Target, a TetR/AcrR family transcriptional regulator from Mycobacteriales: MVSQSQNRARLKACARQLLLADGYAATSIAKITGAAGLTTGAYYSNFDNKAQLTIELLQDLQAENQQHVEAILATADVGARINALQAWVETILASGWPRLELEFALASRGDAGLVEQEGHRNHAATRALEKSLEQLAPSLTQGPVPVRRIAEIILDLGYGLAVRTVIDPTVTSDHLFEIINIVAGLVGTPTAM

Starting nanobody, numbered sequentially along the chain: EVQLVESGGGLVQPGGSLRLSCAASGRTSSIYLMGWFRQAPGKGRELVASIIVRNGKTYYPDSVEGRFTISRDNAKRMVYLQMNSLRAEDTAVYYCAAADSSPRAPRQFYWGQGTQVTVSS

The predicted pose of the binder on its target:
Amino acid sequence: MVSQSQNRARLKACARQLLLADGYAATSIAKITGAAGLTTGAYYSNFDNKAQLTIELLQDLQAENQQHVEAILATADVGARINALQAWVETILASGWPRLELEFALASRGDAGLVEQEGHRNHAATRALEKSLEQLAPSLTQGPVPVRRIAEIILDLGYGLAVRTVIDPTVTSDHLFEIINIVAGLVGTPTAM
Amino acid sequence: EVQLVESGGGLVQPGGSLRLSCAASGRTSSIYLMGWFRQAPGKGRELVASIIVRNGKTYYPDSVEGRFTISRDNAKRMVYLQMNSLRAEDTAVYYCAAADSSPRAPRQFYWGQGTQVTVSS
Repeated sequence: MVSQSQNRARLKACARQLLLADGYAATSIAKITGAAGLTTGAYYSNFDNKAQLTIELLQDLQAENQQHVEAILATADVGARINALQAWVETILASGWPRLELEFALASRGDAGLVEQEGHRNHAATRALEKSLEQLAPSLTQGPVPVRRIAEIILDLGYGLAVRTVIDPTVTSDHLFEIINIVAGLVGTPTAM
Repeated sequence: EVQLVESGGGLVQPGGSLRLSCAASGRTSSIYLMGWFRQAPGKGRELVASIIVRNGKTYYPDSVEGRFTISRDNAKRMVYLQMNSLRAEDTAVYYCAAADSSPRAPRQFYWGQGTQVTVSS
């Protein structure tokens, strides 16, 4: 006998694969239930709509990313830390997550409830990046630009990078990490953090 | 267009070692990232290792760091996962993955068929 919680987990796992691979618009509830081997009735017993499920998955992906970044920042060797961050960023770009974020943001406009929820996720992402920057380069707190402002700029560049990688196969994260290395060298110390 | 075939899975004792191989064929010239993922029963796929093709930079999650090593042989179009000090929780199907930057397809991972790794007495 399959419990409601087991059905919920199966629906989320199948939806995650489909949403990351195909995107929001191309992933129907019927596709999700078909992949999970469940009925539309079982779907609506667990989720009100596709948007609710998508928000839950985006929250999960954001939490997973935060765990990976925190683990990378715990590495004492600054060079190894930055190298691992770049490999992780490239993994994120290949995962389909940034494309799903962009597509869902556009699909959510015009729904005040969804916009409010996504706004809270965005604020949480900004605060998490601010904290990560303070850990990566503590001397930034002594610099001329507030760390929160630097975090906002990096998030904007991340979204820009995500868009460019969709339409230009030559785009990589190299230029972003060249700037990060230059900034780290200008404000950081040679000693391990 | 890119085909990935994993090999090297099997049954191994705790503390043992195993080396997984992945052969890439087809249009491999635009592969820019390779990785290994694993999936235990009832769980989603989780990243185990990734490597940027152009510069060799790697990432490992904490659960495997120090025990697993990803490497690549460009001449043979092979990627490897050396797994040491294996534990029961490493039991999973392991998937080779490659990200390709083709102008005709979205930038995303392409997957092999998977190879089973079982760690038990």

Every structure and binding outcome described here was computed, and none was measured.

## Candidate 1: R107N

R107 in the binder's CDR3 lay against target T165, hydrogen-bonded to the backbone of target D168, P169 and V171, and used its own backbone to bond with target R99. Modelling R107N suggested much poorer binding, and the starting design remained the baseline. The mutant could not be placed reliably on the target. Asparagine is probably too short to reach the backbone groups that arginine bridged.

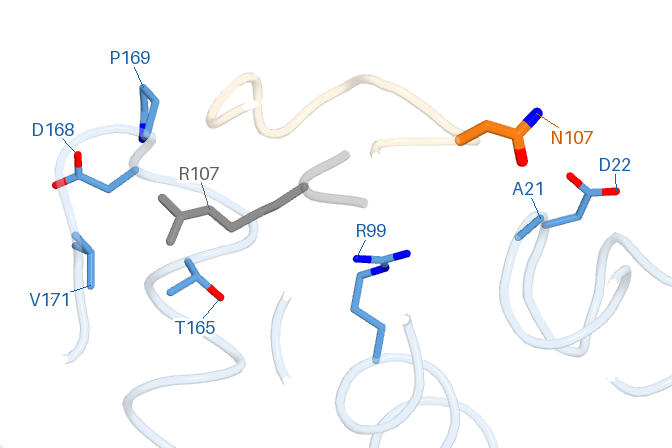
R107N laid onto the baseline pose near target R99, T165, D168, P169 and V171, with the old side chain gray, the new one orange and target residues blue. Throughout, dashed lines are the polar contacts of just the one model drawn; only those that persist from model to model count as bonds in the text.

## Candidate 2: Y32F

Y32 in CDR1 only grazed target E90 and A94. With Y32F, predicted binding fell sharply, and the mutation was dropped. No dependable pose emerged. Phenylalanine lacks only the hydroxyl of tyrosine, and such slight contacts did not explain the loss.

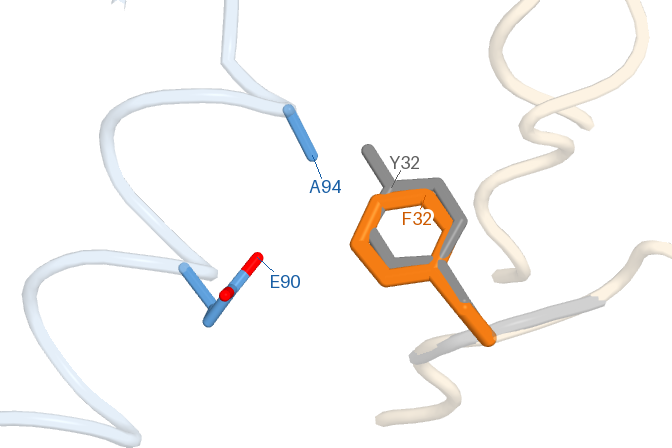
Y32F laid onto the baseline pose beside target E90 and A94.

## Candidate 3: T58N

T58 in CDR2 made marginal contact with target N83, A84 and A87. T58N yielded a tighter predicted binder and became the baseline. N58 touched the same residues just as lightly, while binder Y59 gained contact with target A84 and binder R54 lost its salt bridge to target E90. The benefit may have been indirect, through a small adjustment of CDR2.

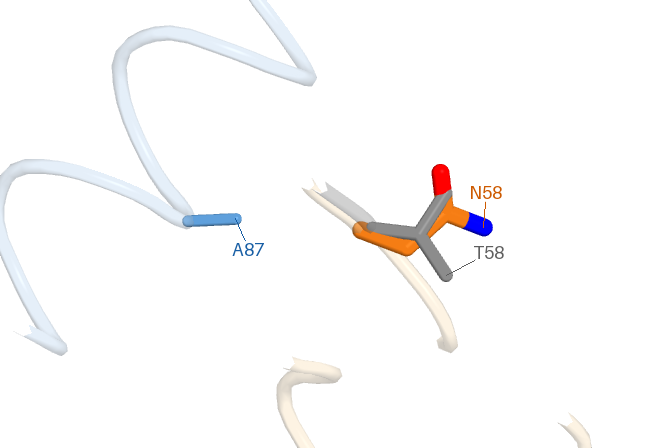
T58N beside target A87.

## Candidate 4: K57F

K57 in CDR2 rested against target N83 and Q86 and hydrogen-bonded to Q86. The prediction for K57F was a large loss, so lysine was retained. The modelled placement was uncertain. A rigid ring with no hydrogen-bond donor was probably a poor partner for these two amide side chains.

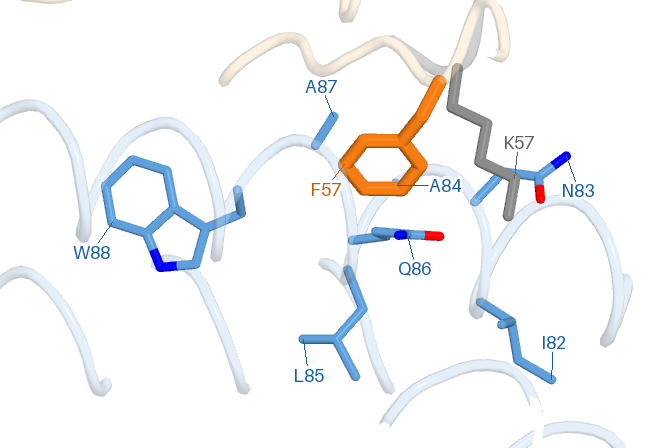
K57F laid onto the baseline pose near target N83, Q86 and A87.

## Candidate 5: R54N

R54 in CDR2 formed a salt bridge with target D174 and lay against target T172. With R54N, the binder was expected to bind far worse, and the baseline stood. No convincing complex was obtained. The shorter, neutral asparagine could not form the salt bridge, which likely helped to anchor the loop.

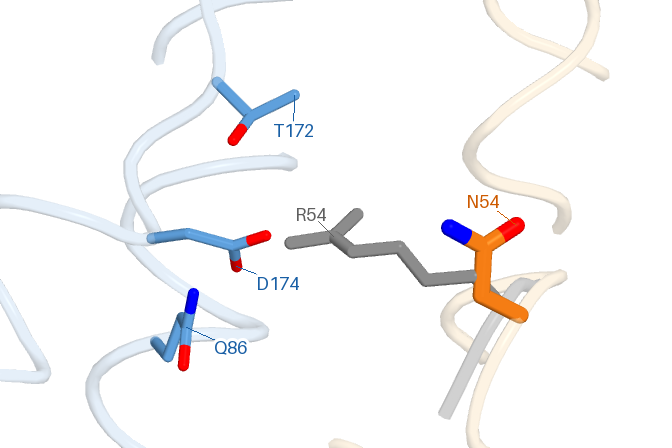
R54N laid onto the baseline pose near target Q86, T172 and D174.

## Candidate 6: Q108Y

Q108 in CDR3 brushed target A21, A94 and R99 in the baseline. The computed outlook for Q108Y was positive, and it was carried forward with T58N. Y108 settled against target A94, G96 and R99, and binder framework residue Q39 gained a hydrogen bond to target Q17. Binder R107 lost its bonds to target R99 and to the backbone of target T165 and P169. The broad ring, well suited to lying over small residues and an arginine side chain, apparently helped to outweigh those losses.

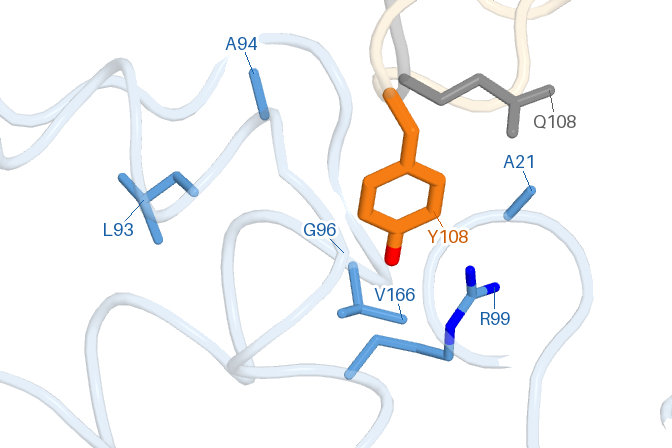
Q108Y among target A94, G96 and R99.

## Candidate 7: N58T+S101P+F109V

N58 in CDR2 lightly touched target N83, A84 and A87, and S101 in CDR3 grazed target P169. F109, also in CDR3, covered target T91, A94 and S95 and shared a backbone hydrogen bond with A94. Modelling N58T+S101P+F109V suggested much weaker binding, and none of the three was kept. The pose was unresolved. Valine offered less surface than phenylalanine, proline may have strained CDR3, and N58T undid an earlier gain, but their effects could not be separated.

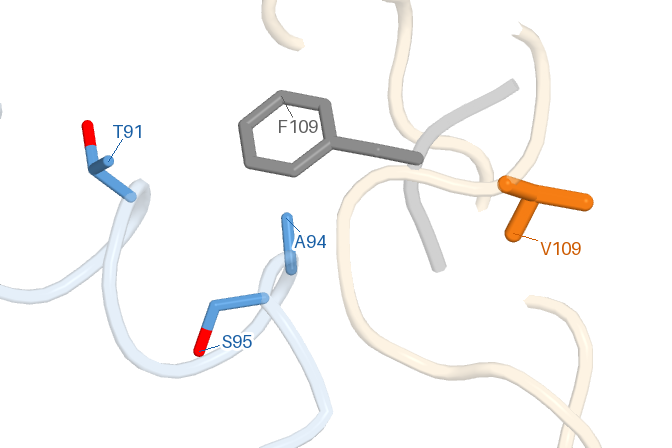
F109V laid onto the baseline pose beside target T91, A94 and S95.

## Candidate 8: Y59D

Y59 in CDR2 hydrogen-bonded to target H68 and nestled against target H68, I72, A84 and W88. Y59D sent predicted binding steeply down and was discarded. The mutant had no trustworthy placement. Aspartate removed the ring and would have put a charge against a largely nonpolar patch, both plausible penalties.

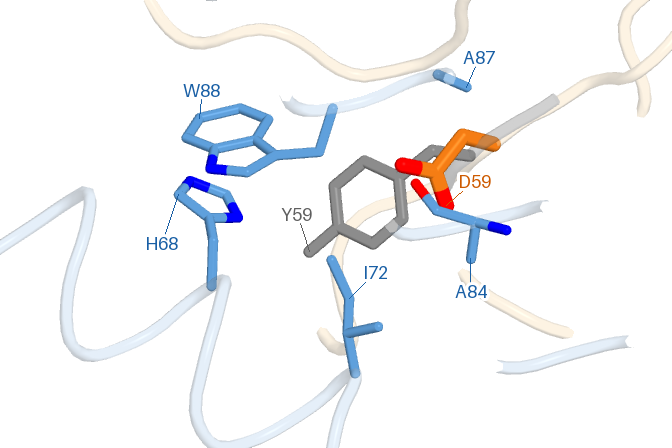
Y59D laid onto the baseline pose near target H68, I72, A84 and W88.

## Candidate 9: Y32L+K57R+N58Y

In CDR1, Y32 skimmed target E90 and A94. In CDR2, K57 contacted target N83 and hydrogen-bonded to target Q86, while N58 grazed target N83, A84 and A87. Y32L+K57R+N58Y produced a stronger predicted binder and, with Y108 retained, became the baseline.

L32 reached target T172, and R57 lay along and hydrogen-bonded to both N83 and Q86, whereas Y58 remained peripheral. Binder N55 also gained a hydrogen bond to target Q86, and binder P103 met target T170. Arginine's multiple donors plausibly suited the paired amides, although this candidate could not assign the gain to any one mutation.

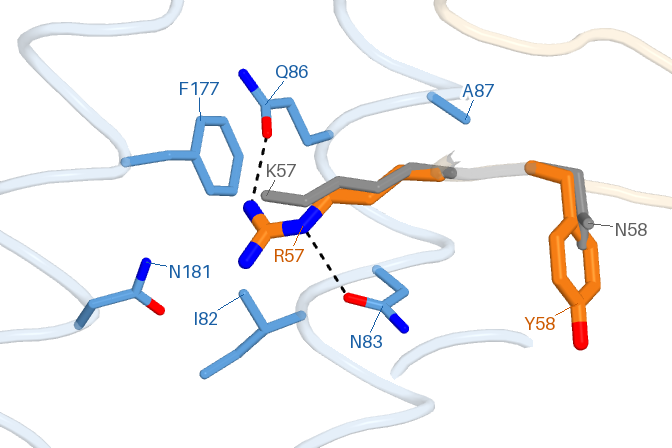
K57R+N58Y near target N83, Q86 and A87.

## Candidate 10: Y59L

Binder Y59 still hydrogen-bonded to target H68 and contacted target H68, I72, A84 and W88. The prediction for Y59L was a large loss, leaving the baseline unchanged. L59 kept contact with I72 and W88 but lost A84 and H68, including the hydrogen bond. Together with Y59D, this suggested that the site needed tyrosine's combination of a large ring and a polar tip.

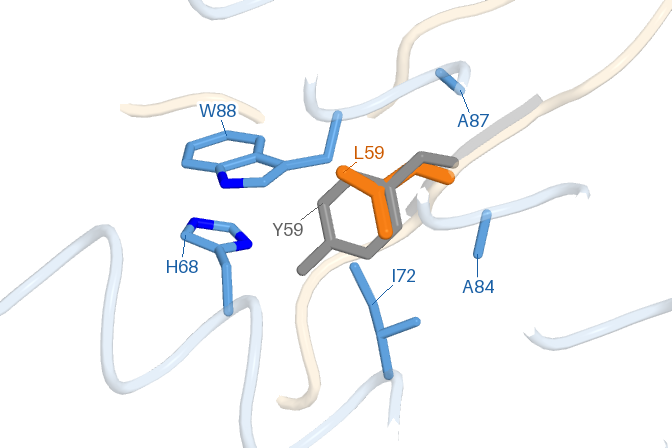
Y59L near target H68, I72, A84 and W88.

## Candidate 11: Y58T

Binder Y58 had only faint contact with target N83, A84 and A87. With Y58T, which restored the starting residue, the binder was predicted to bind far worse, so tyrosine stayed. T58 made no consistent target contact, the pose shifted, and binder P103 lost target T170. Position 58 may therefore have influenced how the whole nanobody sat, despite its small direct contribution.

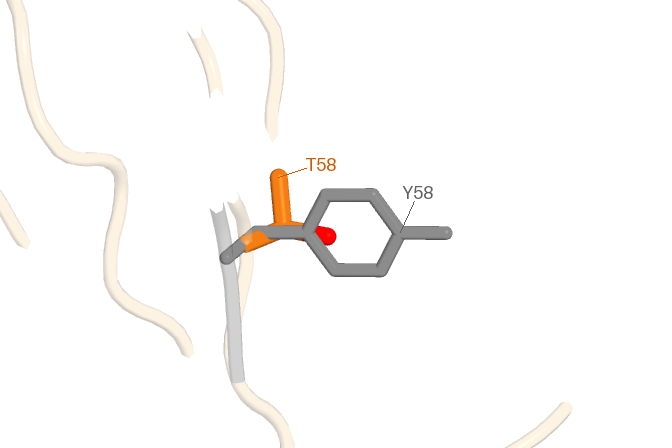
Y58T, with the previous binder laid onto the new pose and no target residue close enough to be drawn.

## Candidate 12: Y58M

Y58M replaced the same CDR2 tyrosine, at the edge of target N83, A84 and A87, with a flexible nonpolar side chain. The computed outlook was negative, though less so than for threonine, and the mutation was not adopted. M58 grazed the same three residues, and binder Y59 gained contact with target A87. These contacts did not account for the decline.

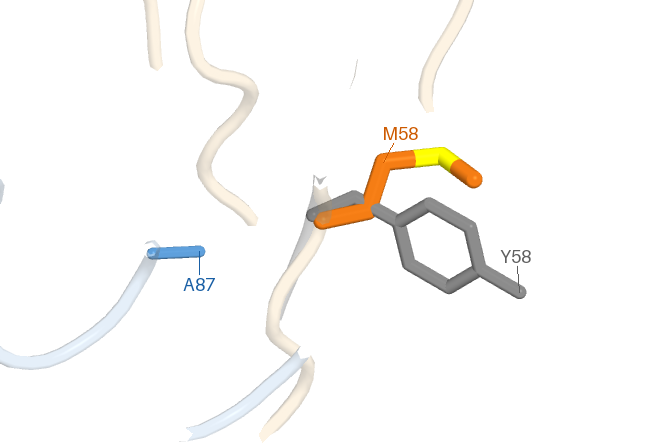
Y58M beside target A87.

## Candidate 13: S50N+Y58M+Y108F

In CDR2, S50 hydrogen-bonded to target T91, and Y58 brushed target N83, A84 and A87. In CDR3, Y108 lay against target A94, G96 and R99. Modelling S50N+Y58M+Y108F suggested far poorer binding, and the baseline was kept. No reliable binding geometry was found. Y58M had been unfavorable alone, and the larger residue at 50 or the missing hydroxyl at 108 may have added to the cost, but neither was tested separately.

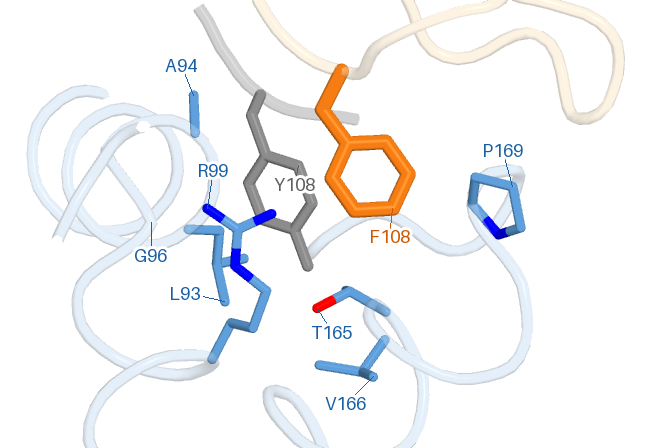
Y108F laid onto the baseline pose near target A94, G96 and R99.

## Candidate 14: F109Y

F109 in CDR3 lay across target T91, A94 and S95, with a backbone hydrogen bond to A94. With F109Y, predicted binding went down, and phenylalanine was retained. Y109 still contacted A94 and S95 and bonded to the backbone of T91, but lost its close packing with T91 and the backbone bond to A94.

Binder R54 regained its salt bridge to target E90 and engaged target T172, while binder L32, P103 and R107 lost contact with target T172, T170 and P169, respectively. Accommodating the hydroxyl may have loosened the fit against this target loop by more than the new polar contacts repaid.

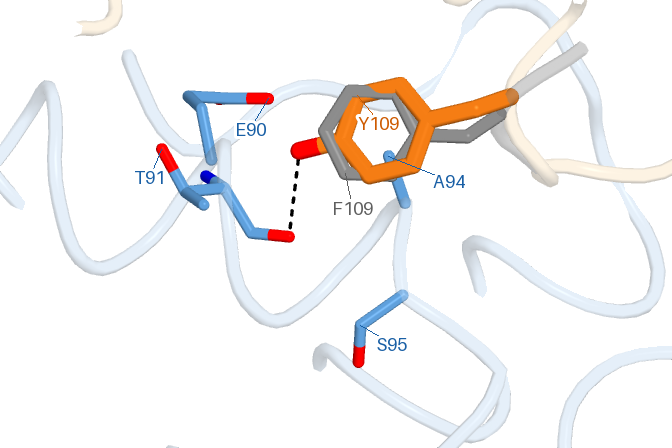
F109Y near target E90, T91, A94 and S95.

## Candidate 15: S50F

S50 in CDR2 formed a hydrogen bond with target T91. S50F yielded a much looser predicted binder and was not kept. Its position on the target was poorly defined. Phenylalanine removed the bonding hydroxyl and probably crowded a site suited to a small side chain.

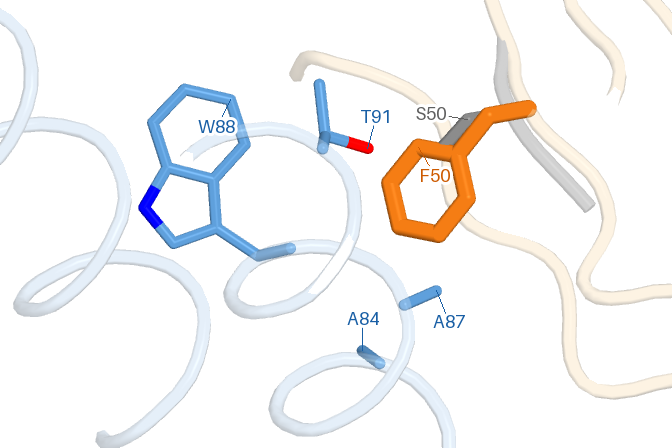
S50F laid onto the baseline pose near target A87, W88 and T91.

## Final design and target preferences

Candidate 9 was the best design overall. It differed from the start by Y32L+K57R+T58Y+Q108Y and was predicted to bind far better, with a confidently modelled interface.

Final sequence: EVQLVESGGGLVQPGGSLRLSCAASGRTSSILLMGWFRQAPGKGRELVASIIVRNGRYYYPDSVEGRFTISRDNAKRMVYLQMNSLRAEDTAVYYCAAADSSPRAPRYFYWGQGTQVTVSS

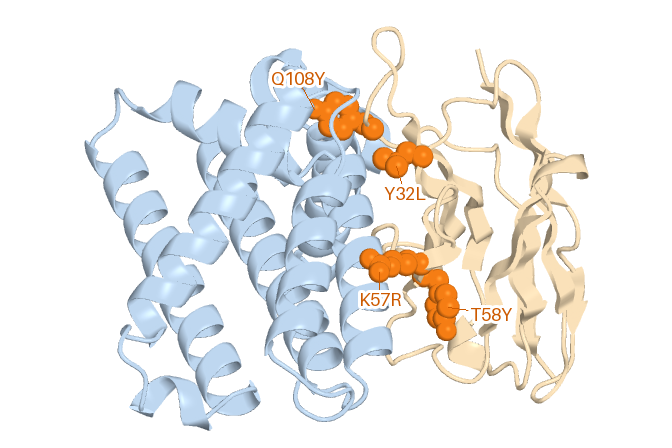
The whole final complex, with the target pale blue, the binder pale orange and the side chains that differ from the start as orange spheres.

Along the target's helical surface, the predictions favored aromatic binder residues: Y59 against target H68, I72, A84 and W88, Y108 over target A94, G96 and R99, and F109 over target T91, A94 and S95. A small polar residue at binder position 50 suited target T91. Binder L33, L47 and I52 supplied nonpolar contacts across target Q86 to T91, but were never varied.

The target's polar groups favored long, positively charged donors. Binder R54 paired with target D174, and binder R57 bonded to target N83 and Q86. Binder R107 formed a salt bridge with target E90 and bonded to the backbone of target V171. Tyrosine was preferred to methionine or threonine at binder position 58, for reasons the contacts left unclear, while L32, which met target T172, was supported only as part of a combination.

The predictions argued against shortening binder R54 or R107 to asparagine, placing phenylalanine at 32, 50 or 57, replacing Y59 with aspartate or leucine, and adding a hydroxyl to F109.